Variants of a nanobody designed against a Frankiaceae TetR protein

The target is the regulatory protein TetR from Frankiaceae. The site is a largely helical surface that combines a leucine-rich patch with several acidic side chains and extends into a neighbouring loop.

Target sequence: MAMTTLDAATHRAGAGREKVVAAALDLFAERGVSATSLQMIADRLGVTKAAVYYHFKAKRDIVLAVVRPALAELGSVVEDAERERSQAVRTEQLLVGLVDLLIRNRRLYAILEGDLAVAQILATDPLLAPLGERLVDALVGPDPDPGQIVAANLFLAGLKSVGAGGAADIPDAELRGYILDCAHRLLRRRRQPTGRSGPS

Starting binder, a 119-residue nanobody: EVQLVESGGGLVQPGGSLRLSCAASGFTISDFRMSWVRQAPGKGLEWIGRINYKGRTKYNPSLQSLVTISRDNSKNTLYLQMNSLRAEDTATYYCARSGGWFMGGMAYWGQGTTVTVSS

All structures and binding outcomes described here are computational predictions, not measurements. Numbering is sequential along each chain rather than by an antibody scheme.

Initially, binder Trp101 and Phe102 in the CDR3 loop rest against target leucines. Binder Arg33 and Ser98 engage target Glu133, binder Tyr53 and Lys54 engage target Asp137, and binder Arg50 pairs with target Asp143. Each variant is made from and compared with the parent sequence, meaning the best design so far.

(1) Swapping in Ser98Thr + Met103Asn is predicted to leave the nanobody a weaker binder. In the parent's CDR3, Ser98 hydrogen-bonds to target Glu133 and Met103 grazes target Asn153. The variant cannot be placed reliably on the target, and the effects of the two swaps cannot be separated.

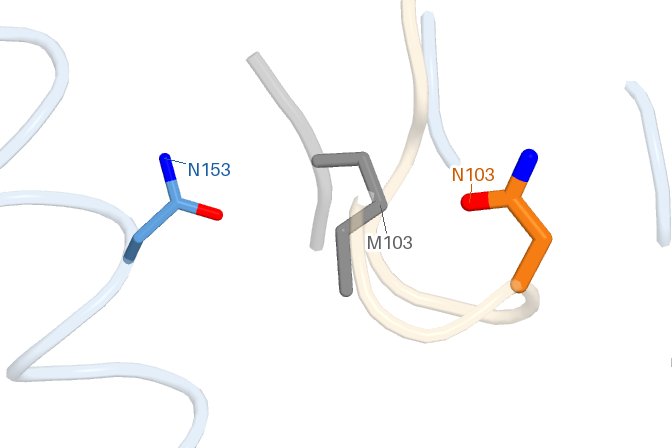
Met103Asn beside target Asn153, with the old side chain gray, the new one orange and the target blue. Here and below, any dashes link polar atoms that lie close in one sampled model; a bond that most other predictions lack is treated as absent in the text.

(2) Relative to the parent sequence, Tyr53Asp + Met103Phe makes the modelled interaction weaker. Binder Tyr53 in CDR2 lies against target Glu133, Arg134 and Asp137, hydrogen-bonding to the last. Aspartate might be repelled by the two acids, but the variant's pose is uncertain and the CDR3 swap may contribute.

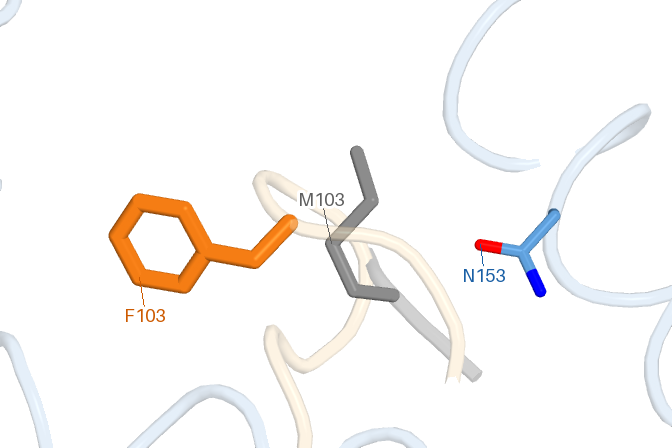
Met103Phe beside target Asn153.

(3) Predicted binding after Lys54Tyr is worse than that of the parent sequence. This CDR2 lysine forms a salt bridge with target Asp137, which neutral tyrosine cannot reproduce. The lost charge is a plausible cause, although no dependable pose shows what the tyrosine does.

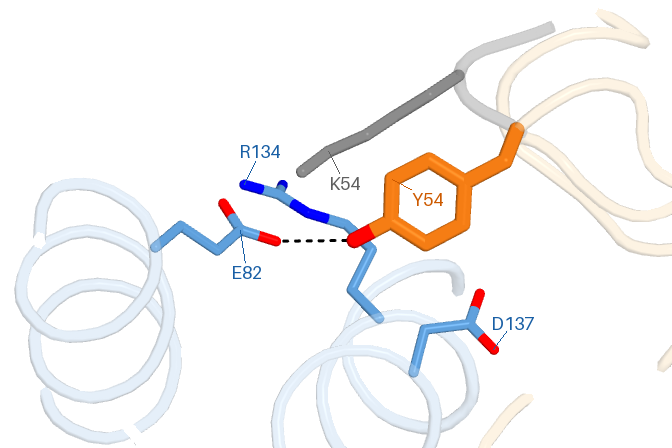
Lys54Tyr with target Glu82, Arg134 and Asp137.

(4) For Phe32Tyr, computed binding deteriorates. The CDR1 phenylalanine only brushes target Ala129 and Glu133, and the variant has no well-defined placement. These contacts do not explain the cost of an added hydroxyl.

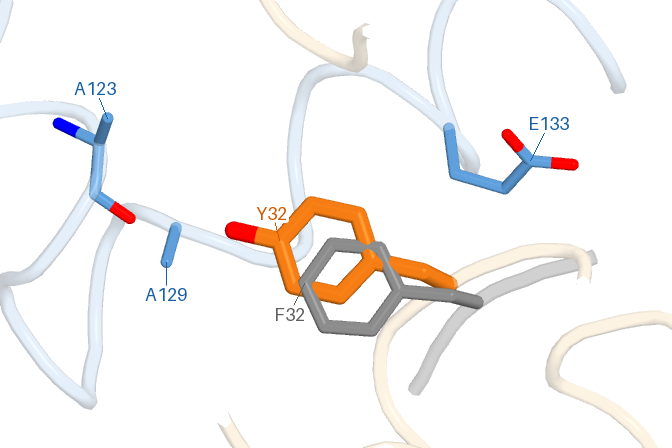
Phe32Tyr with target Ala123, Ala129 and Glu133.

(5) Put simply, Tyr53Arg is predicted to make the binder stick far more tightly. Arginine keeps the packing against target Arg134 and replaces the hydrogen bond to target Asp137 with a salt bridge, so its charge probably suits this acidic stretch. Binder Asn52 gains hydrogen bonds to target Asp143 and the Pro142 backbone, and binder Phe32 settles against target Glu133. Meanwhile, binder Lys54 gives up its bridge to Asp137 and binder Arg56 leaves Pro142. This variant becomes the parent sequence.

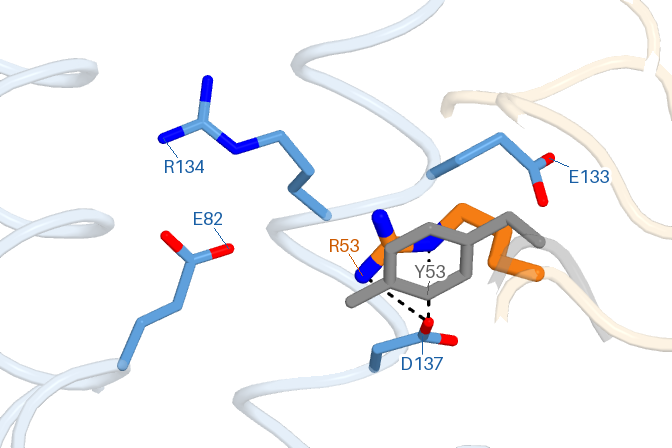
Tyr53Arg with target Glu133, Arg134 and Asp137.

(6) In the presence of Arg56His + Tyr108Phe, predicted binding is enhanced. In CDR2, Arg56 now bridges to target Asp143, and histidine exchanges that bridge for a hydrogen bond and packing. In CDR3, Phe108 retains the tyrosine's contact with target Thr124 and adds target Ala123, a suitable partner for a nonpolar ring. Either swap or both may be responsible, and both are carried forward.

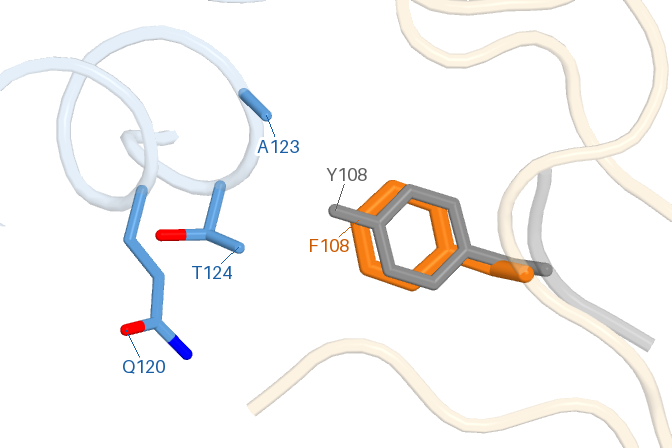
Tyr108Phe with target Gln120, Ala123 and Thr124.

(7) Swapping in Gly99Asp + Phe102Met is expected to leave an about equally good binder. CDR3 position 99 skims target Ala123 either way. Methionine loses the ring's packing against target Val136 and Leu156 and only just reaches target Lys160, while binder Met103 gains contact with target Asn153, perhaps compensating. The parent sequence is retained.

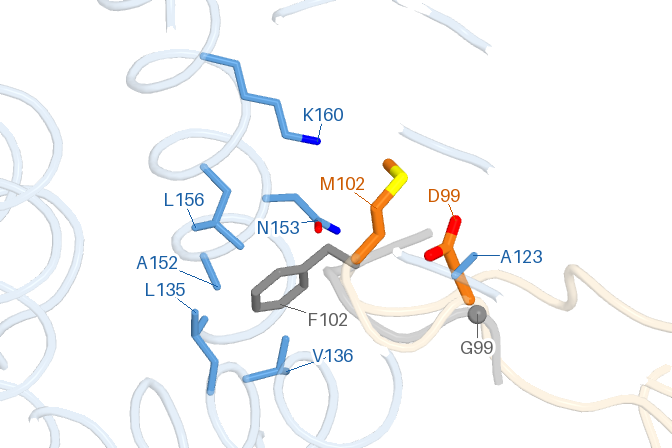
Gly99Asp + Phe102Met with target Ala123, Val136, Asn153, Leu156 and Lys160.

(8) Relative to the parent sequence, Arg53Tyr makes the predicted interaction far weaker. Tyrosine resumes its earlier contacts, and binder Lys54 recovers its bridge to target Asp137. However, binder Arg33 loses its bridge to target Glu133, binder Asn52 its hydrogen bond to target Asp143, and binder Val2 its contact with target Thr124. The reversal suggests that Arg53 supports a wider network as well as its own salt bridge.

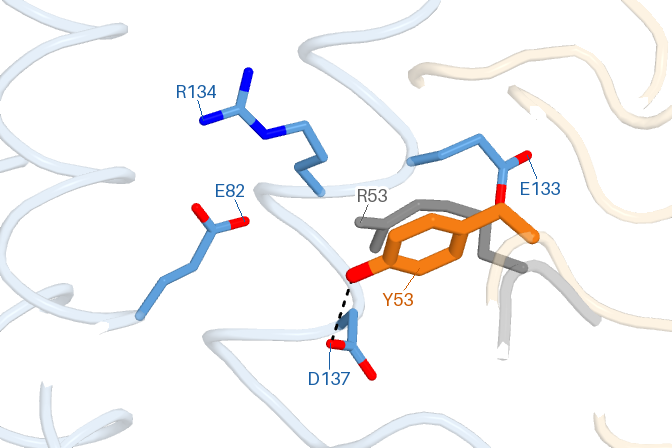
Arg53Tyr with target Glu133, Arg134 and Asp137.

(9) Modelled binding after Phe108Thr is worse than that of the parent sequence. The ring covers target Ala123 and Thr124, whereas threonine, presumably too short, makes no lasting contact. The pose shifts, and binder Trp101 moves from target Leu122 and Leu131 to Leu156 and Lys160.

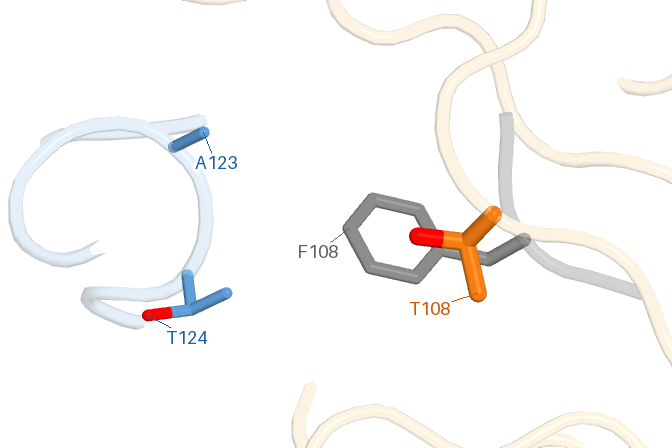
Phe108Thr with target Ala123 and Thr124.

(10) For Asn52Tyr, predicted binding deteriorates. The CDR2 asparagine hydrogen-bonds to target Asp143 and the Pro142 backbone, but tyrosine finds no stable partner. The binder shifts, and its Arg50 and His56 lose their bonds to Asp143, although its Lys58 gains a salt bridge there. A compact amide seems to fit this target loop better than a bulky ring.

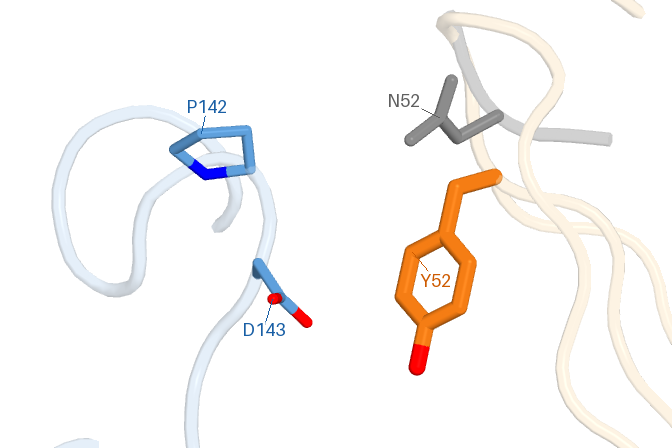
Asn52Tyr with target Pro142 and Asp143.

(11) Phe102Tyr is predicted to make the binder stick much as before. Packing against target Val136 and Leu156 fades to glancing contact with those residues and Asn153, suggesting that it contributes little in this pose. The swap is not kept.

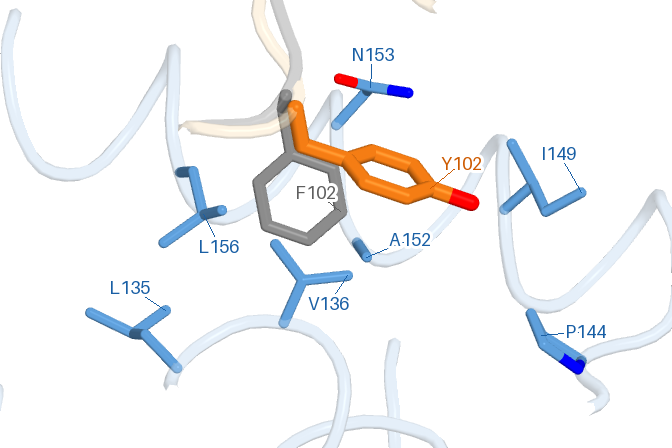
Phe102Tyr with target Val136, Asn153 and Leu156.

(12) In the presence of Arg53Asp, computed binding is greatly diminished. Arginine lies along target Arg134 and forms a salt bridge with target Asp137. The variant yields no trustworthy pose, but reversing the charge probably turns attraction to Asp137 into repulsion.

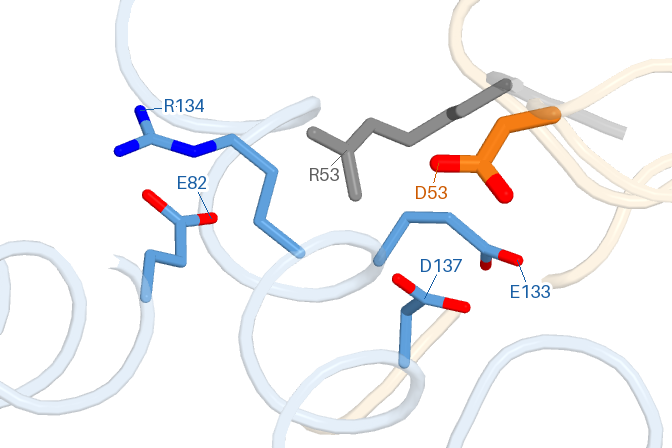
Arg53Asp with target Glu133, Arg134 and Asp137.

(13) Swapping in Ser98His leaves predicted binding about equally good. The hydrogen bond to target Glu133 gives way to a marginal contact. Binder Phe102 and Met103 gain packing against target Lys160 and Asn153, respectively, which may offset the loss. Serine stays in the parent sequence.

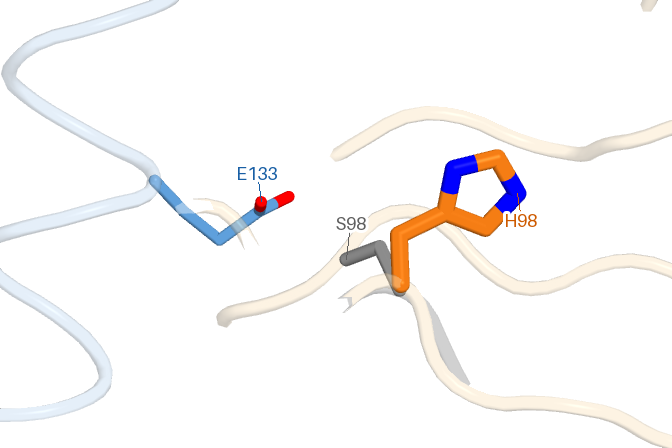
Ser98His beside target Glu133.

(14) Relative to the parent sequence, Asp31Ser makes the modelled interaction neither appreciably stronger nor weaker. Both CDR1 side chains rest on target Pro130, a contact that appears not to need a charge. Aspartate is retained.

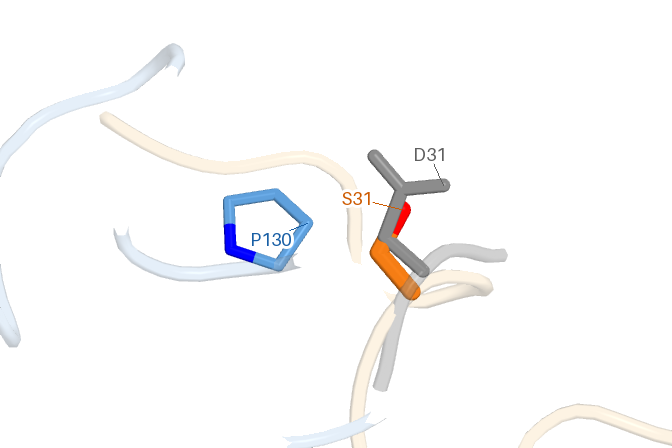
Asp31Ser beside target Pro130.

(15) Predicted binding after Phe102Trp is better than that of the parent sequence. Whereas phenylalanine touches target Val136 and Leu156, tryptophan lodges among target Leu71, Leu122, Ala123, Leu128, Ala129, Leu131 and Gly132 and hydrogen-bonds to the Leu128 backbone. Binder Trp101 leaves Leu122 and Leu131, takes up Leu156 and forms a backbone-to-backbone hydrogen bond with Gly132. Binder Met103 also meets target Ala119. Two large indoles probably cover the hydrophobic patch more fully than one paired with phenylalanine, tyrosine or methionine. This variant becomes the parent sequence.

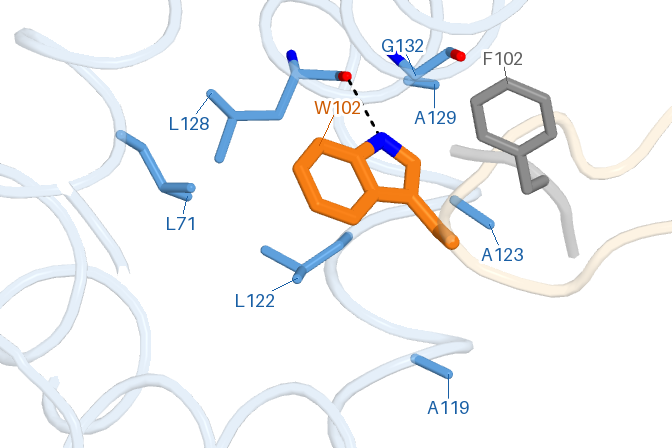
Phe102Trp with target Leu71, Leu122, Ala123, Leu128, Ala129 and Gly132.

(16) For Arg53Phe + Trp101Pro, computed binding deteriorates. Phenylalanine lies against target Glu133, Arg134 and Asp137 without a salt bridge. As with tyrosine here, binder Lys54 takes over that bridge, while binder Arg33 loses its bridge to Glu133 and binder Asn52 its bond to target Asp143. Proline still touches target Gly132 and Leu135 and adds Val136, but loses Leu74 and Leu156 along with the backbone hydrogen bond. The decline cannot be assigned to either swap alone.

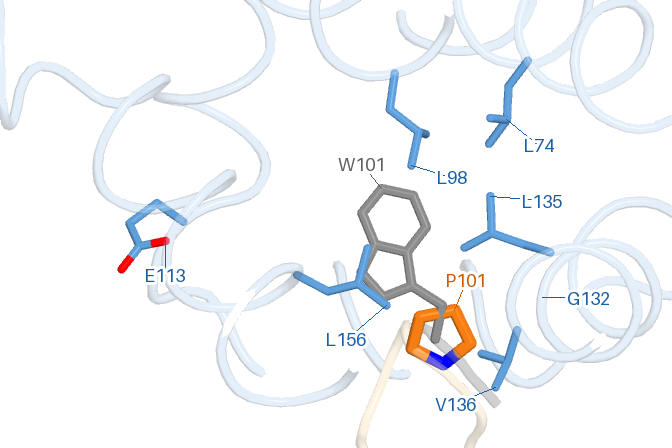
Trp101Pro with target Leu74, Gly132, Leu135, Val136 and Leu156.

(17) Put simply, Trp101Gln is predicted to make the binder stick far less tightly. Tryptophan spans target Leu74, Gly132, Leu135 and Leu156, whereas glutamine sits against target Asn153 and Leu156, with its backbone hydrogen-bonded to target Lys160. In the shifted pose, binder Trp102 loses target Leu122 and Ala123 while gaining Leu135, and binder Ser98 loses its bond to target Glu133. A smaller, polar side chain seems unable to hold CDR3 in place on the leucines.

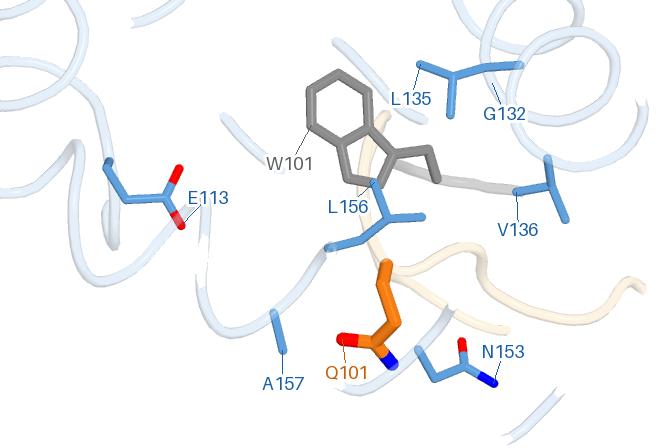
Trp101Gln with target Gly132, Leu135, Asn153 and Leu156.

The best design overall is variant 15, which carries Tyr53Arg + Arg56His + Phe102Trp + Tyr108Phe. Its interface is modelled with confidence, and its predicted binding is far better than that of the starting binder.

Final sequence: EVQLVESGGGLVQPGGSLRLSCAASGFTISDFRMSWVRQAPGKGLEWIGRINRKGHTKYNPSLQSLVTISRDNSKNTLYLQMNSLRAEDTATYYCARSGGWWMGGMAFWGQGTTVTVSS

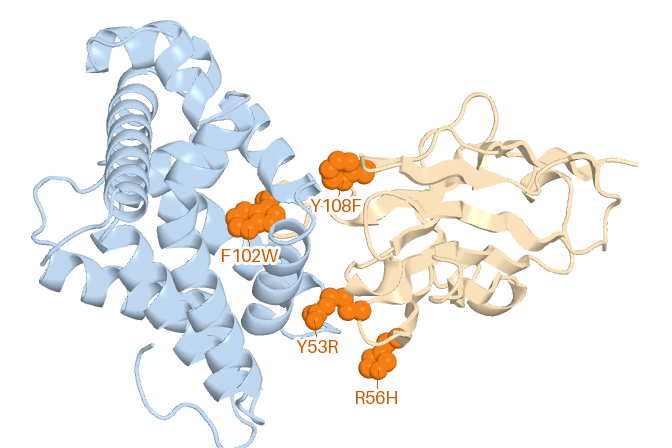
The final complex, with the target pale blue, the binder pale orange and side chains that differ from the start as orange spheres.

Against this target, the predictions favor a binder that meets the acids with cationic and hydrogen-bonding groups and the leucines with large rings. On the polar side, they favor arginine at binder position 53 facing target Asp137, supported by binder Arg33 at target Glu133 and Asp137, and a compact Asn52 alongside binder Arg50 and His56 at target Asp143. On the hydrophobic side, they favor tryptophans at binder positions 101 and 102 and an aromatic ring at 108 over target Ala123 and Thr124. Binder positions 31 and 98 tolerate serine and histidine, respectively, without benefit. The predictions argue against an acidic or aromatic residue at 53, a bulky ring at 52, a smaller polar side chain at 101 or 108 and, at least in the starting background, tyrosine at 32 or 54.